Shaping a Minibinder for a Bacteriophage Protein

An arginine, long, flexible and positively charged, stands out among the many small and nonpolar residues at the site considered here. It belongs to the target, a bacteriophage protein from Desulfovibrionaceae, and the sequence shown may be just one domain of that protein.

Target sequence: MANLLYPAFKRSLGNGFFNLSADPLKCALLKSTYLPDAAHAVFADVAGHEASGDGYTPGGQALSGVTWTVSGTACALDAADPVWTEATVTARYAVVYAAKTAGSLADPLVCLLDFGADRGVTGGIFTAVFDAAGILGLE

Starting minibinder, 75 residues: MNLESVNELRKKYKNLGYEVIEIDIMLEIIRFTKTGINVHYEYDVIYYEKGTKKPLVKRETFDYFVPLIFKSIFQ

This is the structural model for those sequences.
Amino acid sequence: MANLLYPAFKRSLGNGFFNLSADPLKCALLKSTYLPDAAHAVFADVAGHEASGDGYTPGGQALSGVTWTVSGTACALDAADPVWTEATVTARYAVVYAAKTAGSLADPLVCLLDFGADRGVTGGIFTAVFDAAGILGLE
Amino acid sequence: MNLESVNELRKKYKNLGYEVIEIDIMLEIIRFTKTGINVHYEYDVIYYEKGTKKPLVKRETFDYFVPLIFKSIFQ
Repeated sequence: MANLLYPAFKRSLGNGFFNLSADPLKCALLKSTYLPDAAHAVFADVAGHEASGDGYTPGGQALSGVTWTVSGTACALDAADPVWTEATVTARYAVVYAAKTAGSLADPLVCLLDFGADRGVTGGIFTAVFDAAGILGLE
Repeated sequence: MNLESVNELRKKYKNLGYEVIEIDIMLEIIRFTKTGINVHYEYDVIYYEKGTKKPLVKRETFDYFVPLIFKSIFQ
């Protein structure tokens, strides 16, 4: 089980290509066929592994309530937890990406969250709850 | 899908003398924390009582924790 902060995302932050408080962030689900690869940079790199099924829309969900705020000595990205209702879907990963062009990268990846195994529902409710400290942090 | 939990439910209901028709995962909540993930499942078990063909539904729940092996991306 391994969460991943994509190096291309970190580079794009340093080059000023993100405005995380306003950028259109999305959360998609990936199958266990995805082998996490730190060299991946855009959603197209992972789209062949995207989960599918009733109640799941290709490209995932737009994240709502996105914040990029200072808390103590850190800055944290946070959002409302994504929920898929009446869903028949199986996934091992959630992937967060921006639905924009950042520099030369179309739909750039942000991070990968590992569920630890295949998780899913059949005509049910699938929820990924972000940590209380947020999706990711810069310290 | 957690195959161990499904197999446990099939065995539980068989030992009670019921005929299981289907087990559906109706709710899954995956909660990320700094030390790992908490997972909550709810299954619907659809079964027949002995000697009847009227299906019944029972909701079964499981909770468990999967610890992180590596440092979090939250550093």

All structures and binding outcomes below are computed, and none comes from a measurement. Each candidate is made from the best design so far, called the template, and is compared with it. Changes are always in the binder, and the residues they are said to contact belong to the target.

The first candidate carries K34R, which exchanges one positive side chain for another in a loop. The starting design has no reliable placement on the target, so the lysine has no assignable partner. In the prediction, the variant seems to bind about as strongly as the template. Its placement is also uncertain, and the change is not kept.

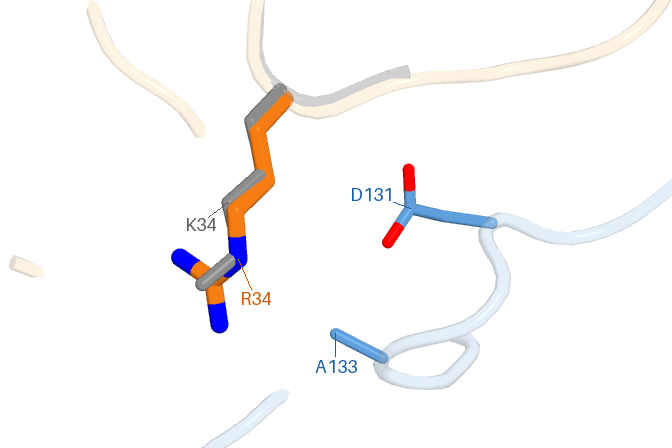
K34R near target D131 and A133, with the old side chain in gray, the new one in orange and target residues in blue. These views use one predicted model apiece and draw its polar contacts as dashes; the description keeps to bonds found in a majority of the models.

I25G removes a branched side chain, whose contacts are likewise unknown, from the binder's first strand. The computed binding verdict is unfavorable. Glycine can destabilize a strand, but without a dependable complex the cause stays open. The template is unchanged.

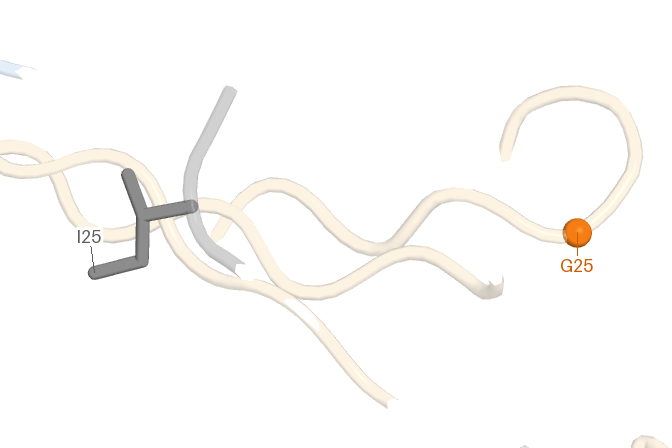
I25G, with the old binder superimposed on the new pose.

M26T/I37Y puts a threonine in the first strand and a tyrosine in the second, at positions with no established partners. This variant is predicted to lose affinity. It still does not settle on the target, so contacts cannot explain the loss, and both changes are dropped.

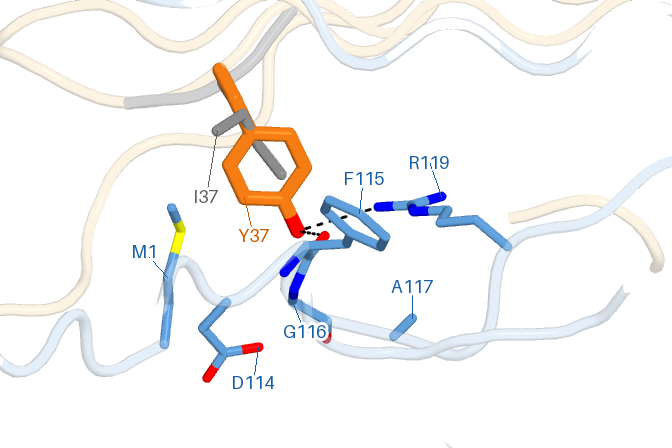
I37Y near target M1, F115 and R119.

I69K replaces a nonpolar loop residue, again without known contacts, with a charged one. It leaves the modelled hold on the target tighter. The binder now takes a definite position, although its K69 only grazes target M1. So slight a contact hardly explains the gain; lysine may simply suit a solvent-facing position better than isoleucine. I69K enters the template.

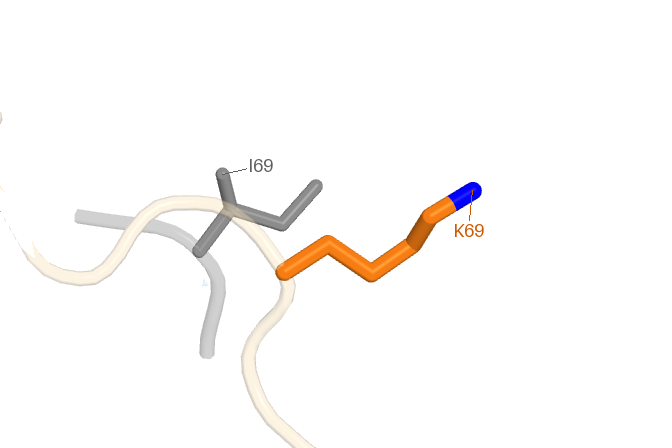
I69K in a loop of the binder.

Y41E changes a second-strand tyrosine that makes no consistent contact with the target. The predicted grip tightens greatly. E41 forms a salt bridge with target R119, and this pairing of opposite charges is the likely cause. The binder's first strand also adjusts: I25 gains a backbone hydrogen bond to target T122, while E28 comes to rest against target F126 and gives up a hydrogen bond to the backbone of target G120. Y41E is carried forward.

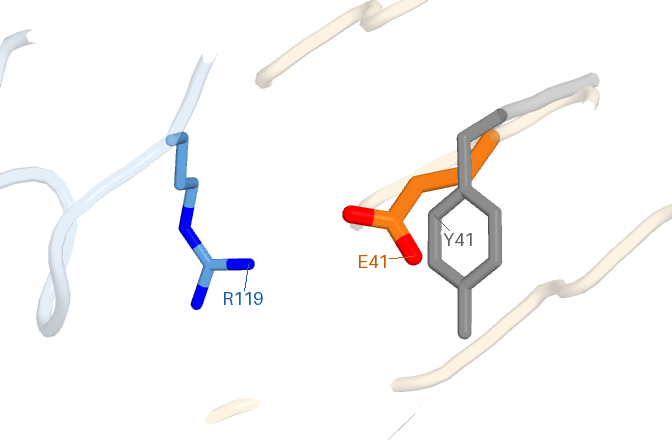
Y41E beside target R119.

D24L/I25G/I30V/I73L alters the first strand and the loop near the C terminus. In the template, D24 brushes T122, I25 lies against G120 and V121, I30 meets F115, R119 and F126, and I73 sits among N3, L4, L5 and C111. Modelled in complex with the target, the variant is seemingly a stronger binder, and it becomes the template.

L73 keeps the old partners, adds L113 and L136, and forms a backbone hydrogen bond with G137. L24 still only brushes T122, while G25 and V30 shed side-chain contacts but retain their backbone pairing. Elsewhere, binder M1, V39 and F74 pick up target G120, R119 and E139, respectively. A better fit of leucine in its largely nonpolar pocket is a plausible reason, though no change is isolated. I25G, unfavorable alone in the starting design, is at least tolerated in this company.

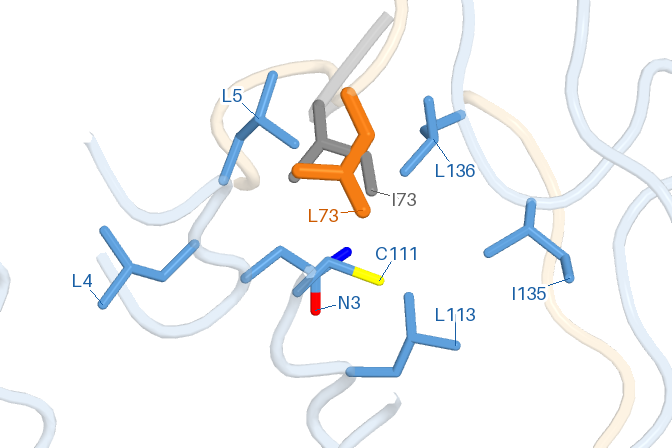
I73L among target N3, L4, L5, C111, L113 and L136.

L27A shortens a first-strand leucine that rests on target I125. The modelled variant seems to bind about as strongly as the template. Alanine only skims V121 and I125, which suggests that the leucine's packing contributes little. The template keeps L27.

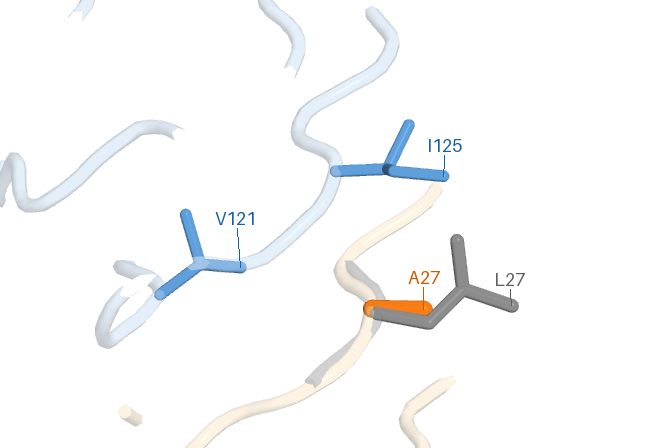
L27A beside target V121 and I125.

L68T puts a smaller, polar residue in place of a loop leucine that lightly touches target D114 and G116. The predicted verdict is neutral. Threonine leans on target M1 instead, apparently trading one minor contact for another, and is not adopted.

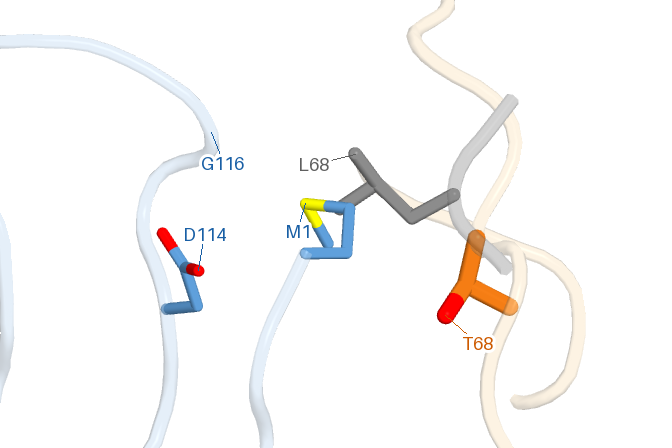
L68T near target M1, D114 and G116.

R31K/T33Y/K71R/F74V combines changes in the first strand and the terminal loop. R31 lies against V129, T33 and K71 make glancing contact with D131 and N3 respectively, and F74 spreads over the target stretch from A133 to G137 as well as E139. The variant is predicted to lose a great deal of affinity.

K31 and Y33 behave much like their predecessors, but R71 and V74 find no lasting partner. Binder L73 also loses its packing with L4 and C111 and its hydrogen bond with G137. The likeliest reading is that valine cannot cover the surface that the phenyl ring does, so the loop lifts away, although the other changes may contribute. None is kept.

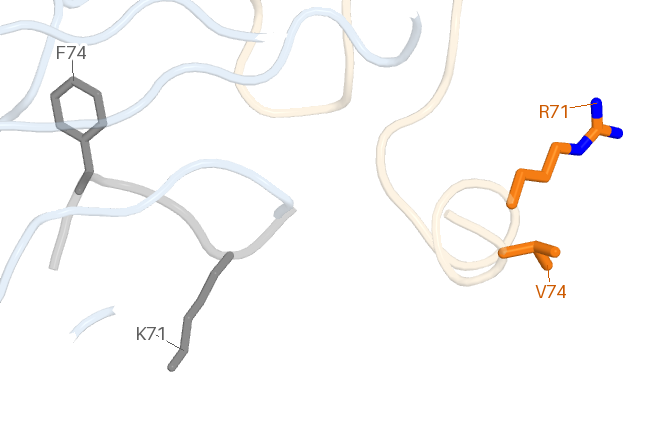
F74V and K71R, with the old binder superimposed on the new pose.

V30D/F32E introduces two acids into the first strand. V30 rests on target F115 and F32 on L113 and F115, while the backbone here pairs with target T127 and V129. The changes leave the computed hold far looser, and the binder no longer has a reliable position. Burying carboxylates against leucine and phenylalanine would strip them of water without offering a countercharge, which probably disrupts the strand pairing too. The template stands.

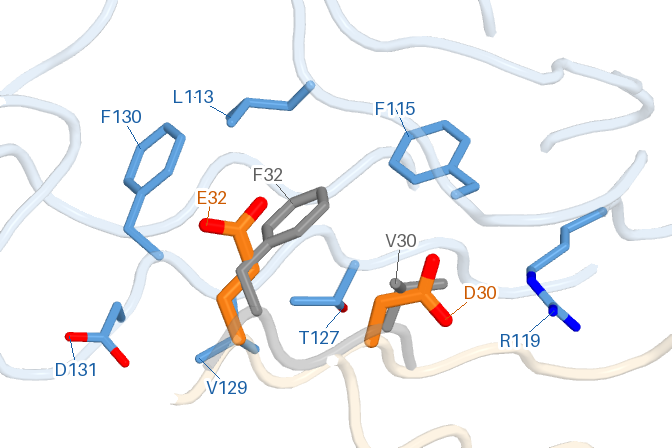
V30D and F32E, with the variant laid onto the earlier pose near target L113, F115, T127 and V129.

V39K/K71V adds a charge to the second strand, where V39 lies against target R119, and removes one from the loop, where K71 grazes N3. The predicted grip loosens sharply, and again no dependable complex emerges. Repulsion between the new lysine and the target arginine is a reasonable suspect, but the effect of K71V cannot be separated. Both changes are discarded.

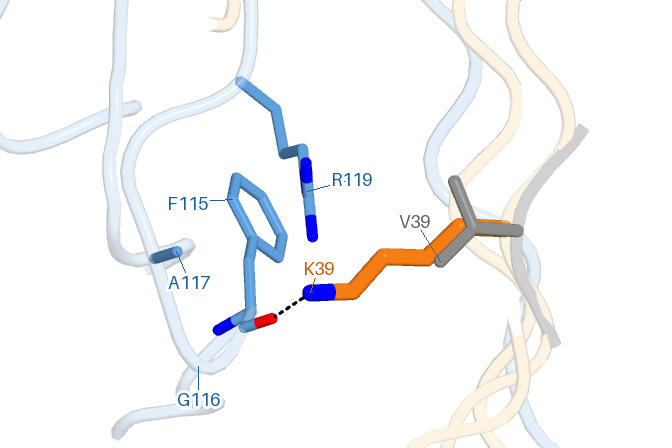
V39K near target F115, G116, A117 and R119.

I29W enlarges a first-strand residue that sits against target T127. In the modelled complex, the variant is seemingly a weaker binder. Tryptophan reaches only that same threonine. Binder G25 loses a hydrogen bond to T122, while binder L24, E28 and V30 gain contacts, so the interface offers no clear explanation. The branched isoleucine may support the strand better, and it stays.

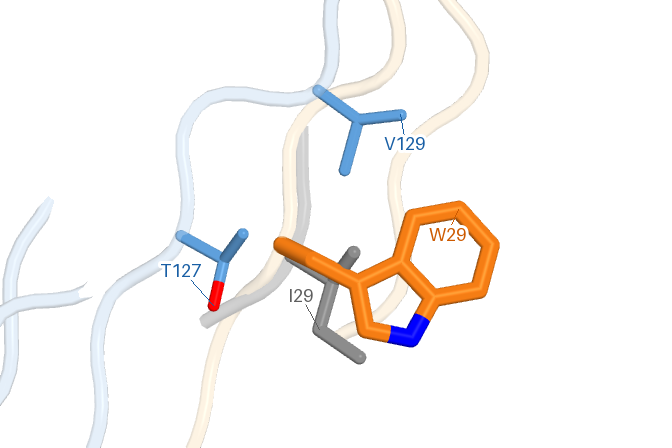
I29W beside target T127 and V129.

E28M/F70G replaces a first-strand glutamate that lies against R119 and F126 and forms a salt bridge with the arginine, together with a loop phenylalanine that rests on D114. The prediction suggests that this variant binds more strongly than the template.

M28 gives up the salt bridge but preserves the packing and the backbone pairing with I125 and T127. G70 scarcely meets target M1, yet its neighbors engage: binder L68 settles against A2 and N3, and binder K69 forms a backbone hydrogen bond with target M1. Methionine may suit the space beside an aromatic ring when binder E41 already answers the arginine's charge, and glycine may let the loop approach the target's N terminus. Either could account for the gain, and both join the template.

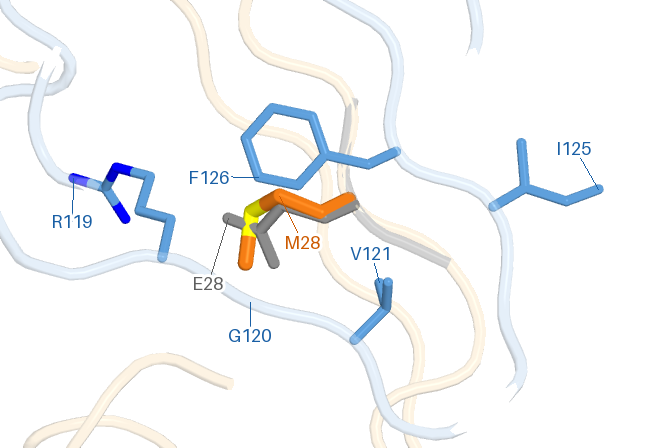
E28M among target R119, G120, V121, I125 and F126.

G25A/V30I adds a carbon at each of two first-strand positions. G25 bonds to T122 through its backbone, and the V30 side chain touches F115. The computed verdict is neutral. I30 extends to R119 and F126 and binder L24 rests on T122, while A25 keeps its backbone pairing but loses a further hydrogen bond to T122. These effects may cancel or may each be small, and neither change is retained.

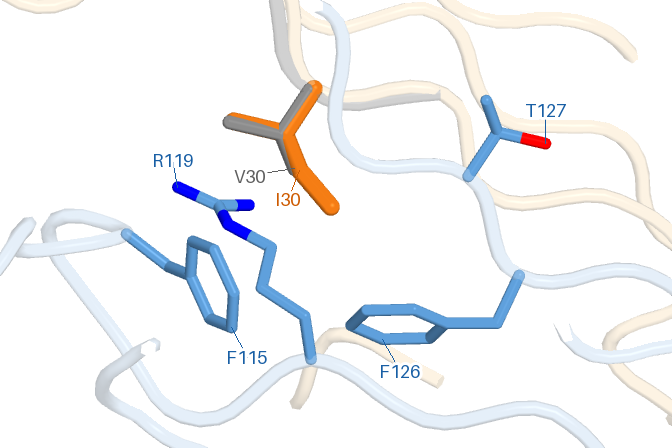
V30I near target F115, R119, F126 and T127.

M1I/F32H/Y64H/L73Y is spread across the binder. Its M1 pairs with the backbone of G120, F32 covers L113 and F115, Y64 in the third strand hydrogen-bonds to R119, and L73 occupies the pocket that includes L4, L5, C111 and L136. The variant is expected to lose much of its affinity.

I1 and H64 preserve the earlier hydrogen bonds. H32, however, loses F115 and a backbone bond with D131, and Y73 leaves the pocket to contact D131. Binder K34 also loses its salt bridge with E139, and L68 parts from A2 and N3. Histidine is probably too polar for its patch and tyrosine too large or polar for the pocket, though their shares of the loss are unknown. The template is retained.

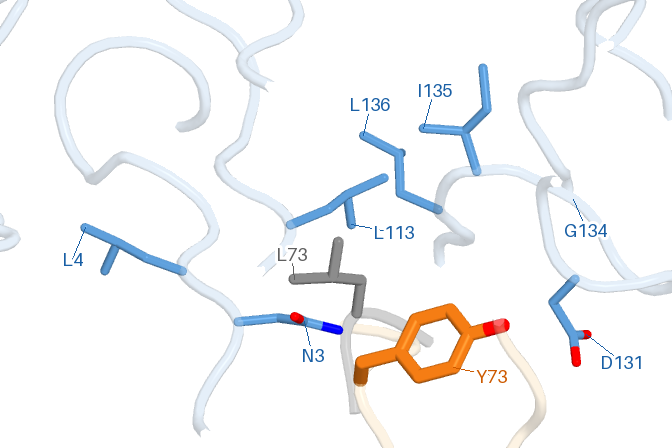
L73Y with target N3, L4, L113, D131 and L136.

L27H places a polar ring where the first-strand leucine lies on target I125. It leaves the predicted hold as it was. Histidine rests on the same isoleucine, and binder F32 gains contact with F130. Together with the alanine result, this suggests a permissive position. The change is not carried forward.

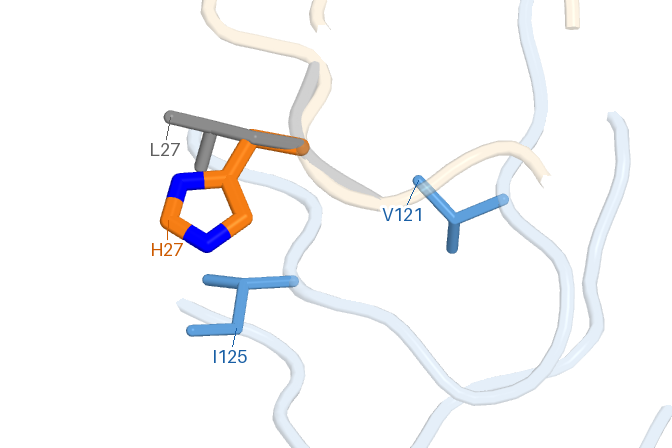
L27H beside target V121 and I125.

L73M substitutes a flexible nonpolar chain for the loop leucine that contacts N3, L4, L5, C111, L113 and L136. The modelled grip neither tightens nor loosens. Methionine keeps all these partners except L113, along with the backbone bond to G137. Binder Q75 gains a hydrogen bond to K10, while binder I37, V66 and L68 lose touch with target M1. The pocket appears to accept either side chain, and leucine remains.

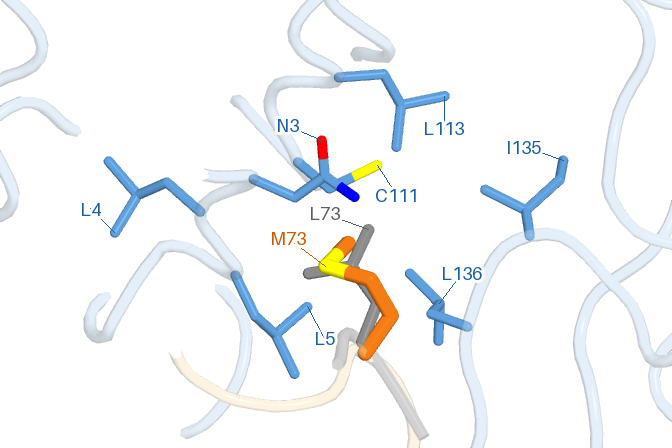
L73M among target N3, L4, L5, C111, L113 and L136.

The best design overall is therefore the template established by E28M/F70G. It differs from the start by D24L/I25G/E28M/I30V/Y41E/I69K/F70G/I73L, is predicted to bind far better, and has a confidently modelled interface.

Final sequence: MNLESVNELRKKYKNLGYEVIEILGMLMIVRFTKTGINVHEEYDVIYYEKGTKKPLVKRETFDYFVPLKGKSLFQ

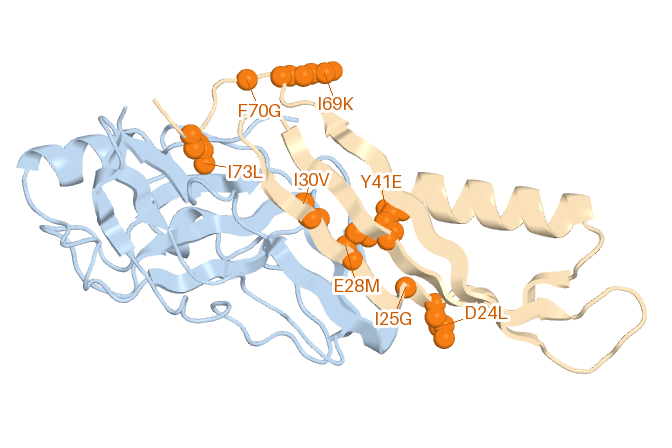
The final complex, with the target in pale blue, the binder in pale orange and the side chains that differ from the start as orange spheres.

The predictions favor a binder whose first strand, from position 25 to 32, pairs backbone to backbone with target T122, I125, T127, V129 and D131. Nonpolar side chains accompany this pairing: methionine at 28 against target F126, valine or isoleucine at 30 against F115, and phenylalanine at 32 against L113 and F115. Binder position 27 tolerates small or polar residues, whereas 29 does better with isoleucine than with tryptophan.

Target R119 is best met by a glutamate at binder position 41, with M28 and V39 packed alongside and a hydrogen-bonding residue at 64. In the terminal loop, the favored arrangement has lysine at 69 near the target's N terminus, leucine or methionine at 73 in the pocket around target L4, L5, C111 and L136, and phenylalanine at 74 across target A133 to G137.

The warnings about large predicted losses come from combined changes and so are less certain for any single position. They argue against acids at binder positions 30 and 32, histidine at 32, a positive charge at 39 beside the target arginine, tyrosine at 73, and a small side chain at 74.